The target is an integration host factor-like helix-two turn-helix domain-containing protein from an Actinomycetota bacterium: MGAPPHLSLEERRAALAKAAHSRKLRAEFKAEVKAGKKHWLDAFSSETDAIRKMRVKELLQSLPGIGEVRAMSLLERAGISHSRRIQGVGKSQYESLLRILKEDA

The starting design is a 91-residue minibinder: DASADISMLRENAAGRSRRELADGLVDFDDGINSGLTRAELAEMRRRYGGMSMRQLYEVLRQRAEDLLQEDLSPDERRELRRVLRRIRRQL

Backbone model:
Amino acid sequence: MGAPPHLSLEERRAALAKAAHSRKLRAEFKAEVKAGKKHWLDAFSSETDAIRKMRVKELLQSLPGIGEVRAMSLLERAGISHSRRIQGVGKSQYESLLRILKEDA
Amino acid sequence: DASADISMLRENAAGRSRRELADGLVDFDDGINSGLTRAELAEMRRRYGGMSMRQLYEVLRQRAEDLLQEDLSPDERRELRRVLRRIRRQL
Repeated sequence: MGAPPHLSLEERRAALAKAAHSRKLRAEFKAEVKAGKKHWLDAFSSETDAIRKMRVKELLQSLPGIGEVRAMSLLERAGISHSRRIQGVGKSQYESLLRILKEDA
Repeated sequence: DASADISMLRENAAGRSRRELADGLVDFDDGINSGLTRAELAEMRRRYGGMSMRQLYEVLRQRAEDLLQEDLSPDERRELRRVLRRIRRQL
């Protein structure tokens, strides 16, 4: 038998819509950071669940000149797991990340 | 913008152990399903943790196929198709 959970059509459609909504909220936040309307550190005080669950790697890649390789390097230097989500990062860790970003500037 | 989700699917398709794949799928689903309660997350961990490698790859395939139905850029669509081909080879 198939491995996927047995969901009704409506339940599956709702799950897909929720995923698309989370993706939209993340894209809007990243666009605001890119436009200078928000600081990337604002993600760490967000009350929005979609933002709190975003990976730090994804957030970093929204910054100018930072692709996946650089994002992973920054996280390693800060002692932060590559899979770490924003909700799991403490104040000292994102301050360390900020310091490292300033040094690379 | 689906590039982060595609990257997570690619990571899960990159030759993980059964435990790593089960954990990766929980992480993927938790990340896209904002608002999951602690109880819902625990049930998801139990369900995926009890699946065989083949069952887990079938879930991964479904997640990739679901994402492929989104309005993706040509580059995103191309990369997701590559990931999906890798997943299918495991089935």

The site is mostly helical and rich in positive charge. The target's helices present Arg12, Arg23, Arg26, Lys30, Lys53 and Lys57, and its loops add Arg55 and Arg85. Among them lie the acidic Asp49 and Glu58 and the nonpolar Leu16, Ala19 and Met54.

Each variant makes one swap in the parent, meaning the best binder so far. All the structures are computational predictions, and the outcomes come from scoring their interfaces rather than from measurement.

## Glu11 to Asp

What happens when Glu11, in the binder's first helix, is shortened to Asp? The variant scores below the parent. Glu11 forms salt bridges with the target's Arg55 and Lys57, while the Asp version cannot be placed reliably. The charge is unchanged, so the missing ingredient may be reach.

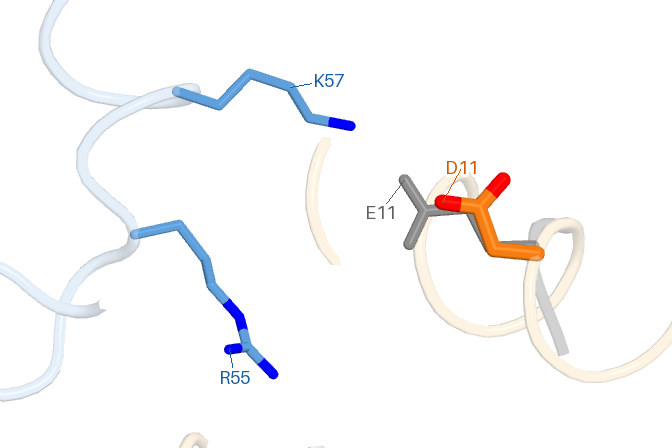
Glu11 to Asp, with the old side chain in gray, the new one in orange, and the target's Arg55 and Lys57 in blue. Only one of the repeated predictions is pictured each time, with dashes for its possible hydrogen bonds; a bond that most other predictions lack is treated as absent in the text.

## Ala4 to Leu

How does Leu fare in place of Ala4, on the same helix? It is predicted to bind far worse. Ala4 rests against the target's Glu58, and with Leu no dependable complex emerges. There is probably too little room for a branched side chain.

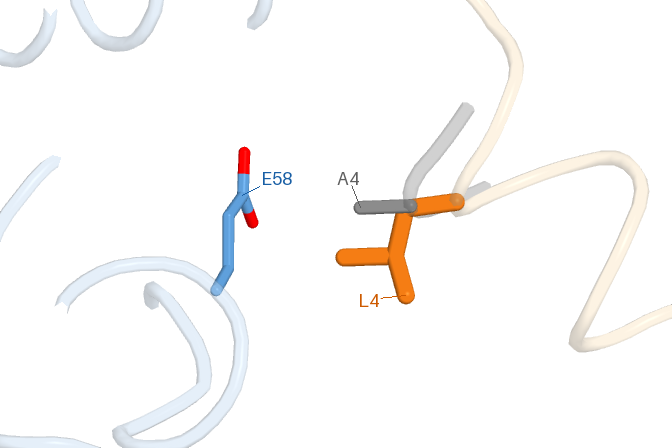
Ala4 to Leu, beside the target's Glu58.

## Glu70 to Met

What if the binder's loop residue Glu70 becomes Met? The swap is predicted to be strongly deleterious. It removes a salt bridge to the target's Arg23, but the modelled binding mode is too uncertain to show whether the lost charge or the new side chain is responsible.

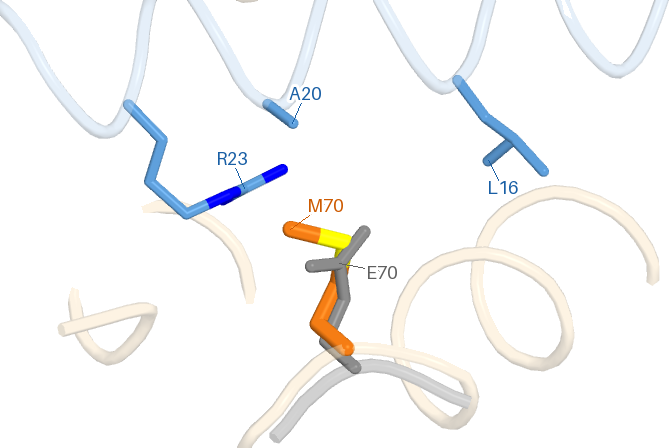
Glu70 to Met, with the target's Leu16, Ala20 and Arg23.

## Gln55 to Leu

Does changing Gln55 to Leu in the binder's fourth helix make a difference? The variant scores far below the parent and has no trustworthy placement. Gln55 only grazes the target's Ala3, so the contacts do not explain a drop this large.

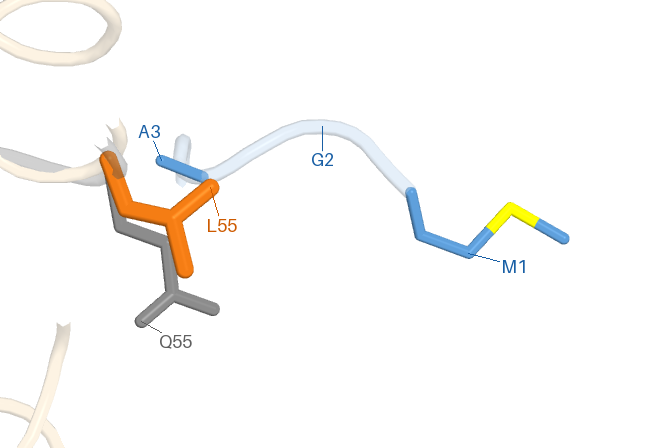
Gln55 to Leu, overlaid on the parent's pose, with the target's Met1, Gly2 and Ala3.

## Asp5 to Leu

Back on the first helix, what comes of swapping Asp5 to Leu? Predicted binding is far worse. Asp5 pairs with the target's Arg23, and Leu, though similar in shape, has no charge to offer it. That loss may be why the variant finds no clear way to dock.

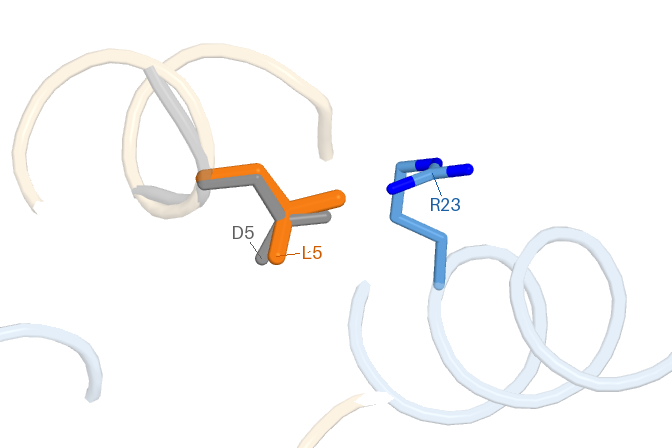
Asp5 to Leu, overlaid on the parent's pose beside the target's Arg23.

## Asp27 to Trp

Can Trp stand in for Asp27 in the binder's second helix? This variant scores far below the parent. Asp27 makes salt bridges with the target's Arg55 and Arg85, plus a backbone hydrogen bond to Arg85. With Trp the complex is poorly defined, suggesting that a bulky neutral ring suits these arginines less than a compact acid.

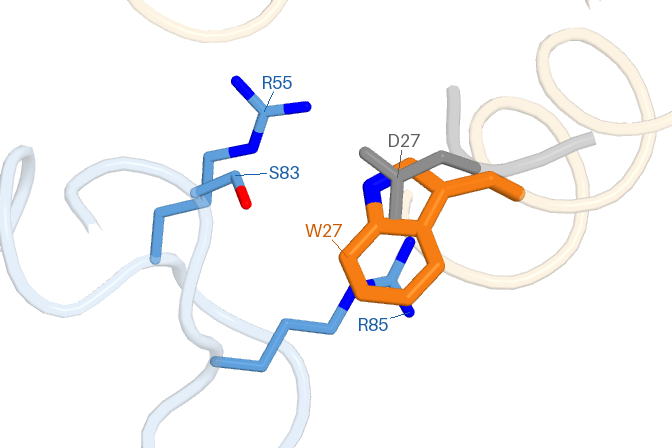
Asp27 to Trp, with the target's Arg55, Ser83 and Arg85.

## Asp66 to His

What is the effect of Asp66 to His, in the fourth helix? It is predicted to be highly deleterious. Asp66 forms a salt bridge with the target's Arg12 and leans on its Leu16. His is mostly uncharged and presumably a poor partner for arginine, though its own contacts are uncertain.

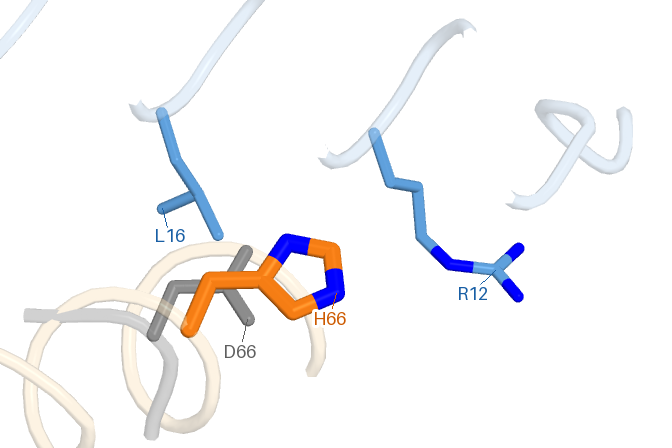
Asp66 to His, with the target's Arg12 and Leu16.

## Gly31 to Asp

How does this basic site respond to Gly31 to Asp in the second helix? The variant is predicted to bind far worse, with no reliable docked structure. Gly31 makes a backbone hydrogen bond to the target's Arg26. An acid looks like a natural match, but the target's Glu58 may be close enough to repel it.

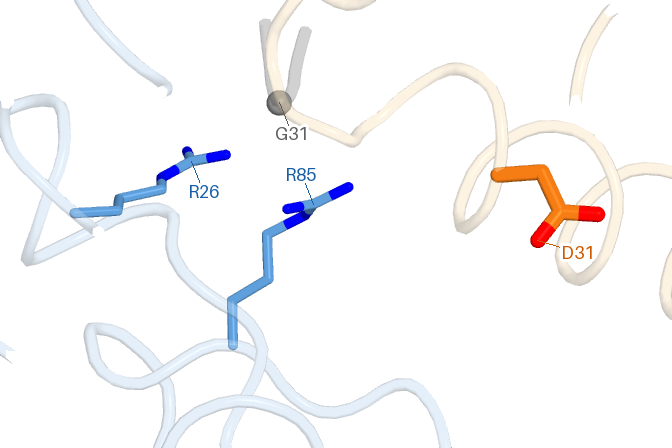
Gly31 to Asp, overlaid on the parent's pose, with the target's Arg26 and Arg85.

## Asp66 to Trp

What about a larger ring, with the binder's Asp66 changed to Trp? This too scores far below the parent, and the binder's position is left in doubt. Trp offers more surface for the target's Leu16 but, like His, no negative charge for Arg12. Both results point to the salt bridge as important.

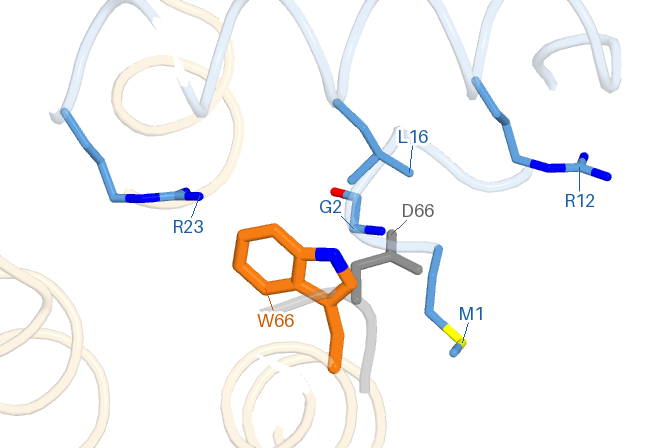
Asp66 to Trp, with target residues including Arg12, Leu16 and Arg23.

## Glu70 to Ala

Returning to the binder's loop, what does trimming Glu70 to Ala do? The swap is predicted to be beneficial, and this variant becomes the parent. The salt bridge with the target's Arg23 gives way to a glancing contact, so that pairing is dispensable. Since Met also removes the charge, Ala's advantage plausibly lies in its small size.

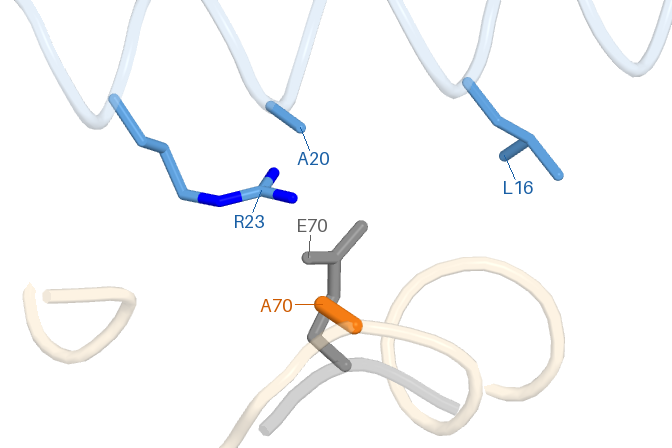
Glu70 to Ala, with the target's Leu16, Ala20 and Arg23.

## Ser34 to Asp

With Ala70 in place, how does Ser34 to Asp play out in the loop after the second helix? It scores far below the new parent and yields no convincing complex. Ser34 sits against the target's Asp49, so the swap would probably push two negative charges together.

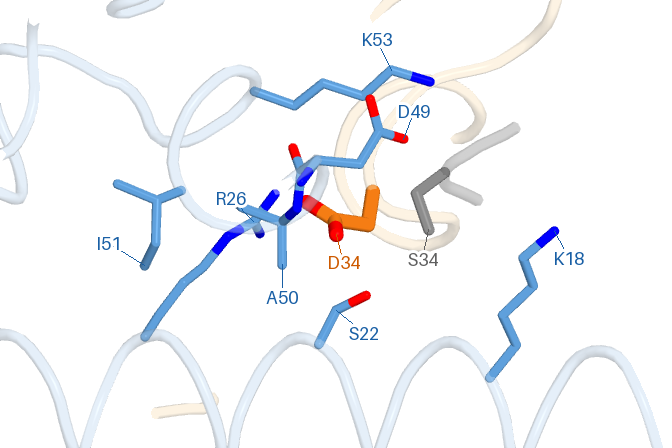
Ser34 to Asp, overlaid on the parent's pose, with target residues including Ser22, Asp49 and Ala50.

## Arg47 to Tyr

What follows from Arg47 to Tyr in the binder's third helix? The variant is predicted to bind far worse. Arg47 lies against the target's Pro5, and the Tyr version has no well-defined placement. Aromatic rings often pack well on proline, so this contact offers no clear explanation.

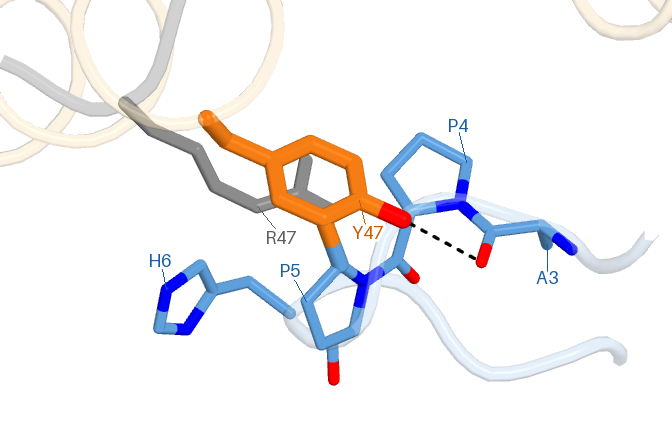
Arg47 to Tyr, with the target's Ala3, Pro4, Pro5 and His6.

## Met8 to Ala

What if Met8, in the first helix, is cut back to Ala? The result scores below the parent. Met8 packs against the target's Arg55, which Ala hardly reaches. The longer side chain likely supplies useful nonpolar contact with the arginine.

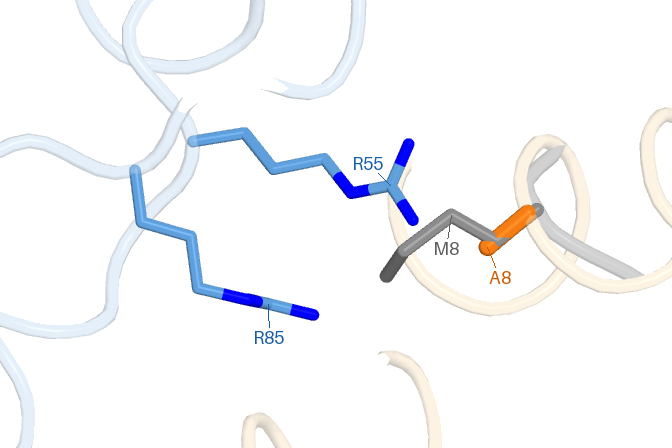
Met8 to Ala, with the target's Arg55 and Arg85.

## Glu11 to Trp

How does the binder take to Glu11 to Trp? The swap is predicted to be strongly deleterious, and the docking becomes unreliable. Trp can stack against positive side chains, but here that seems no substitute for salt bridges to the target's Arg55 and Lys57.

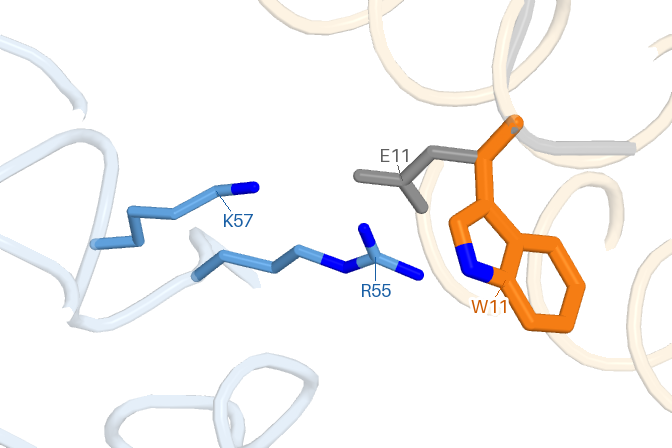
Glu11 to Trp, overlaid on the parent's pose, with the target's Arg55 and Lys57.

## Glu11 to Gly

And if Glu11 becomes Gly, with no side chain at all? This variant also scores far below the parent, without a credible bound structure. Gly cannot pair with the target's Arg55 or Lys57 and may loosen the helix. Together, Asp, Trp and Gly suggest that this position needs both charge and length.

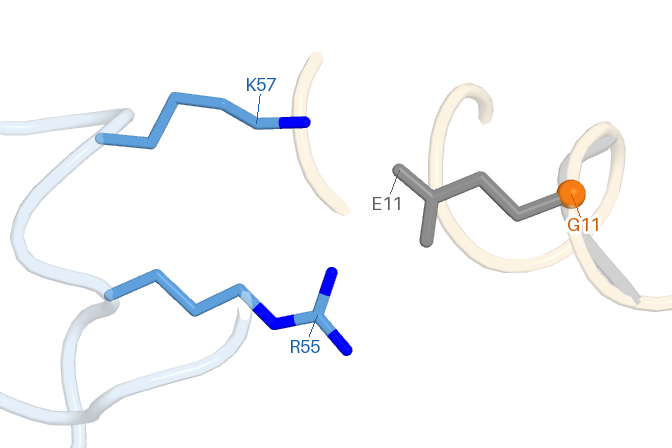
Glu11 to Gly, overlaid on the parent's pose, with the target's Arg55 and Lys57.

## Gly31 to Tyr

What does Gly31 to Tyr do in the second helix? The variant is predicted to bind better and takes over as the parent, with Ala70 retained. Tyr31 keeps the backbone hydrogen bond to the target's Arg26, adds hydrogen bonds to its Arg26 and Glu58, and packs against its Arg26 and Lys53. Elsewhere, the binder's Asp1 no longer sits close to the like-charged Glu58. There is evidently room here, and a neutral ring with a hydroxyl seems to suit the mixed charges better than Asp does.

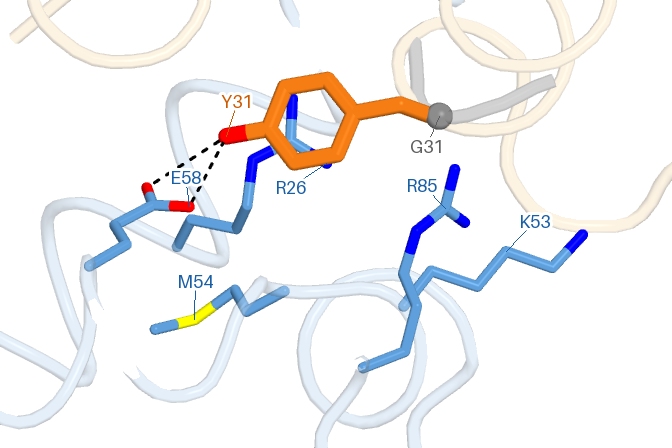
Gly31 to Tyr, with the target's Arg26, Lys53, Met54, Glu58 and Arg85.

## Ala4 to Gly

How does Ala4 to Gly, in the first helix, compare with this parent? It scores above it and is carried forward. Gly4 only brushes the target's Glu58, where Ala was packed against it. Meanwhile, the binder's Asp5 gains a salt bridge to the target's Arg26, Glu11 regains one to the target's Lys57, and Tyr31 shifts its packing from the target's Lys53 to Met54. Less bulk may let the helix settle more favorably, which also fits the result with Leu.

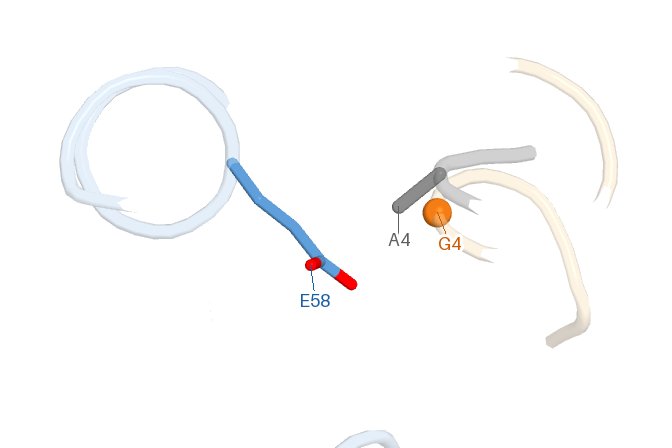
Ala4 to Gly, beside the target's Glu58.

## What this target wants

The best design combines Glu70 to Ala, Gly31 to Tyr and Ala4 to Gly. It scores far above the start, and its interface is predicted with confidence.

Its sequence is: DASGDISMLRENAAGRSRRELADGLVDFDDYINSGLTRAELAEMRRRYGGMSMRQLYEVLRQRAEDLLQADLSPDERRELRRVLRRIRRQL

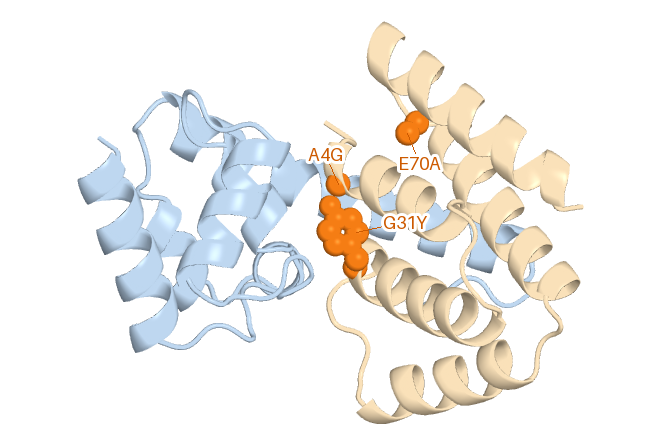
The whole complex, with the target in pale blue, the binder in pale orange, and the changes from the start as orange spheres.

The predictions favor a binder that meets the target's positive charges with well-placed acids. The binder's Asp5 pairs with Arg23 and Arg26, its Glu11 with Arg55 and Lys57, and its Asp66 with Arg12. Asp is also favored over Trp at binder position 27, although in the best design it keeps only its backbone hydrogen bond to the target's Arg85. The binder's Asp1 and Asp30 add salt bridges that no variant tests.

Around these acids, the predictions favor a long nonpolar side chain at binder position 8, a hydrogen-bonding aromatic at 31, and small residues at 4 and 70. They disfavor shortening Glu11, neutralizing the acids at 5, 11, 27 or 66, and adding acids at 31 or 34, where the target has negative charges of its own. The binder's Arg47 and Gln55 are also preferred to the replacements tried, for reasons the contacts leave open.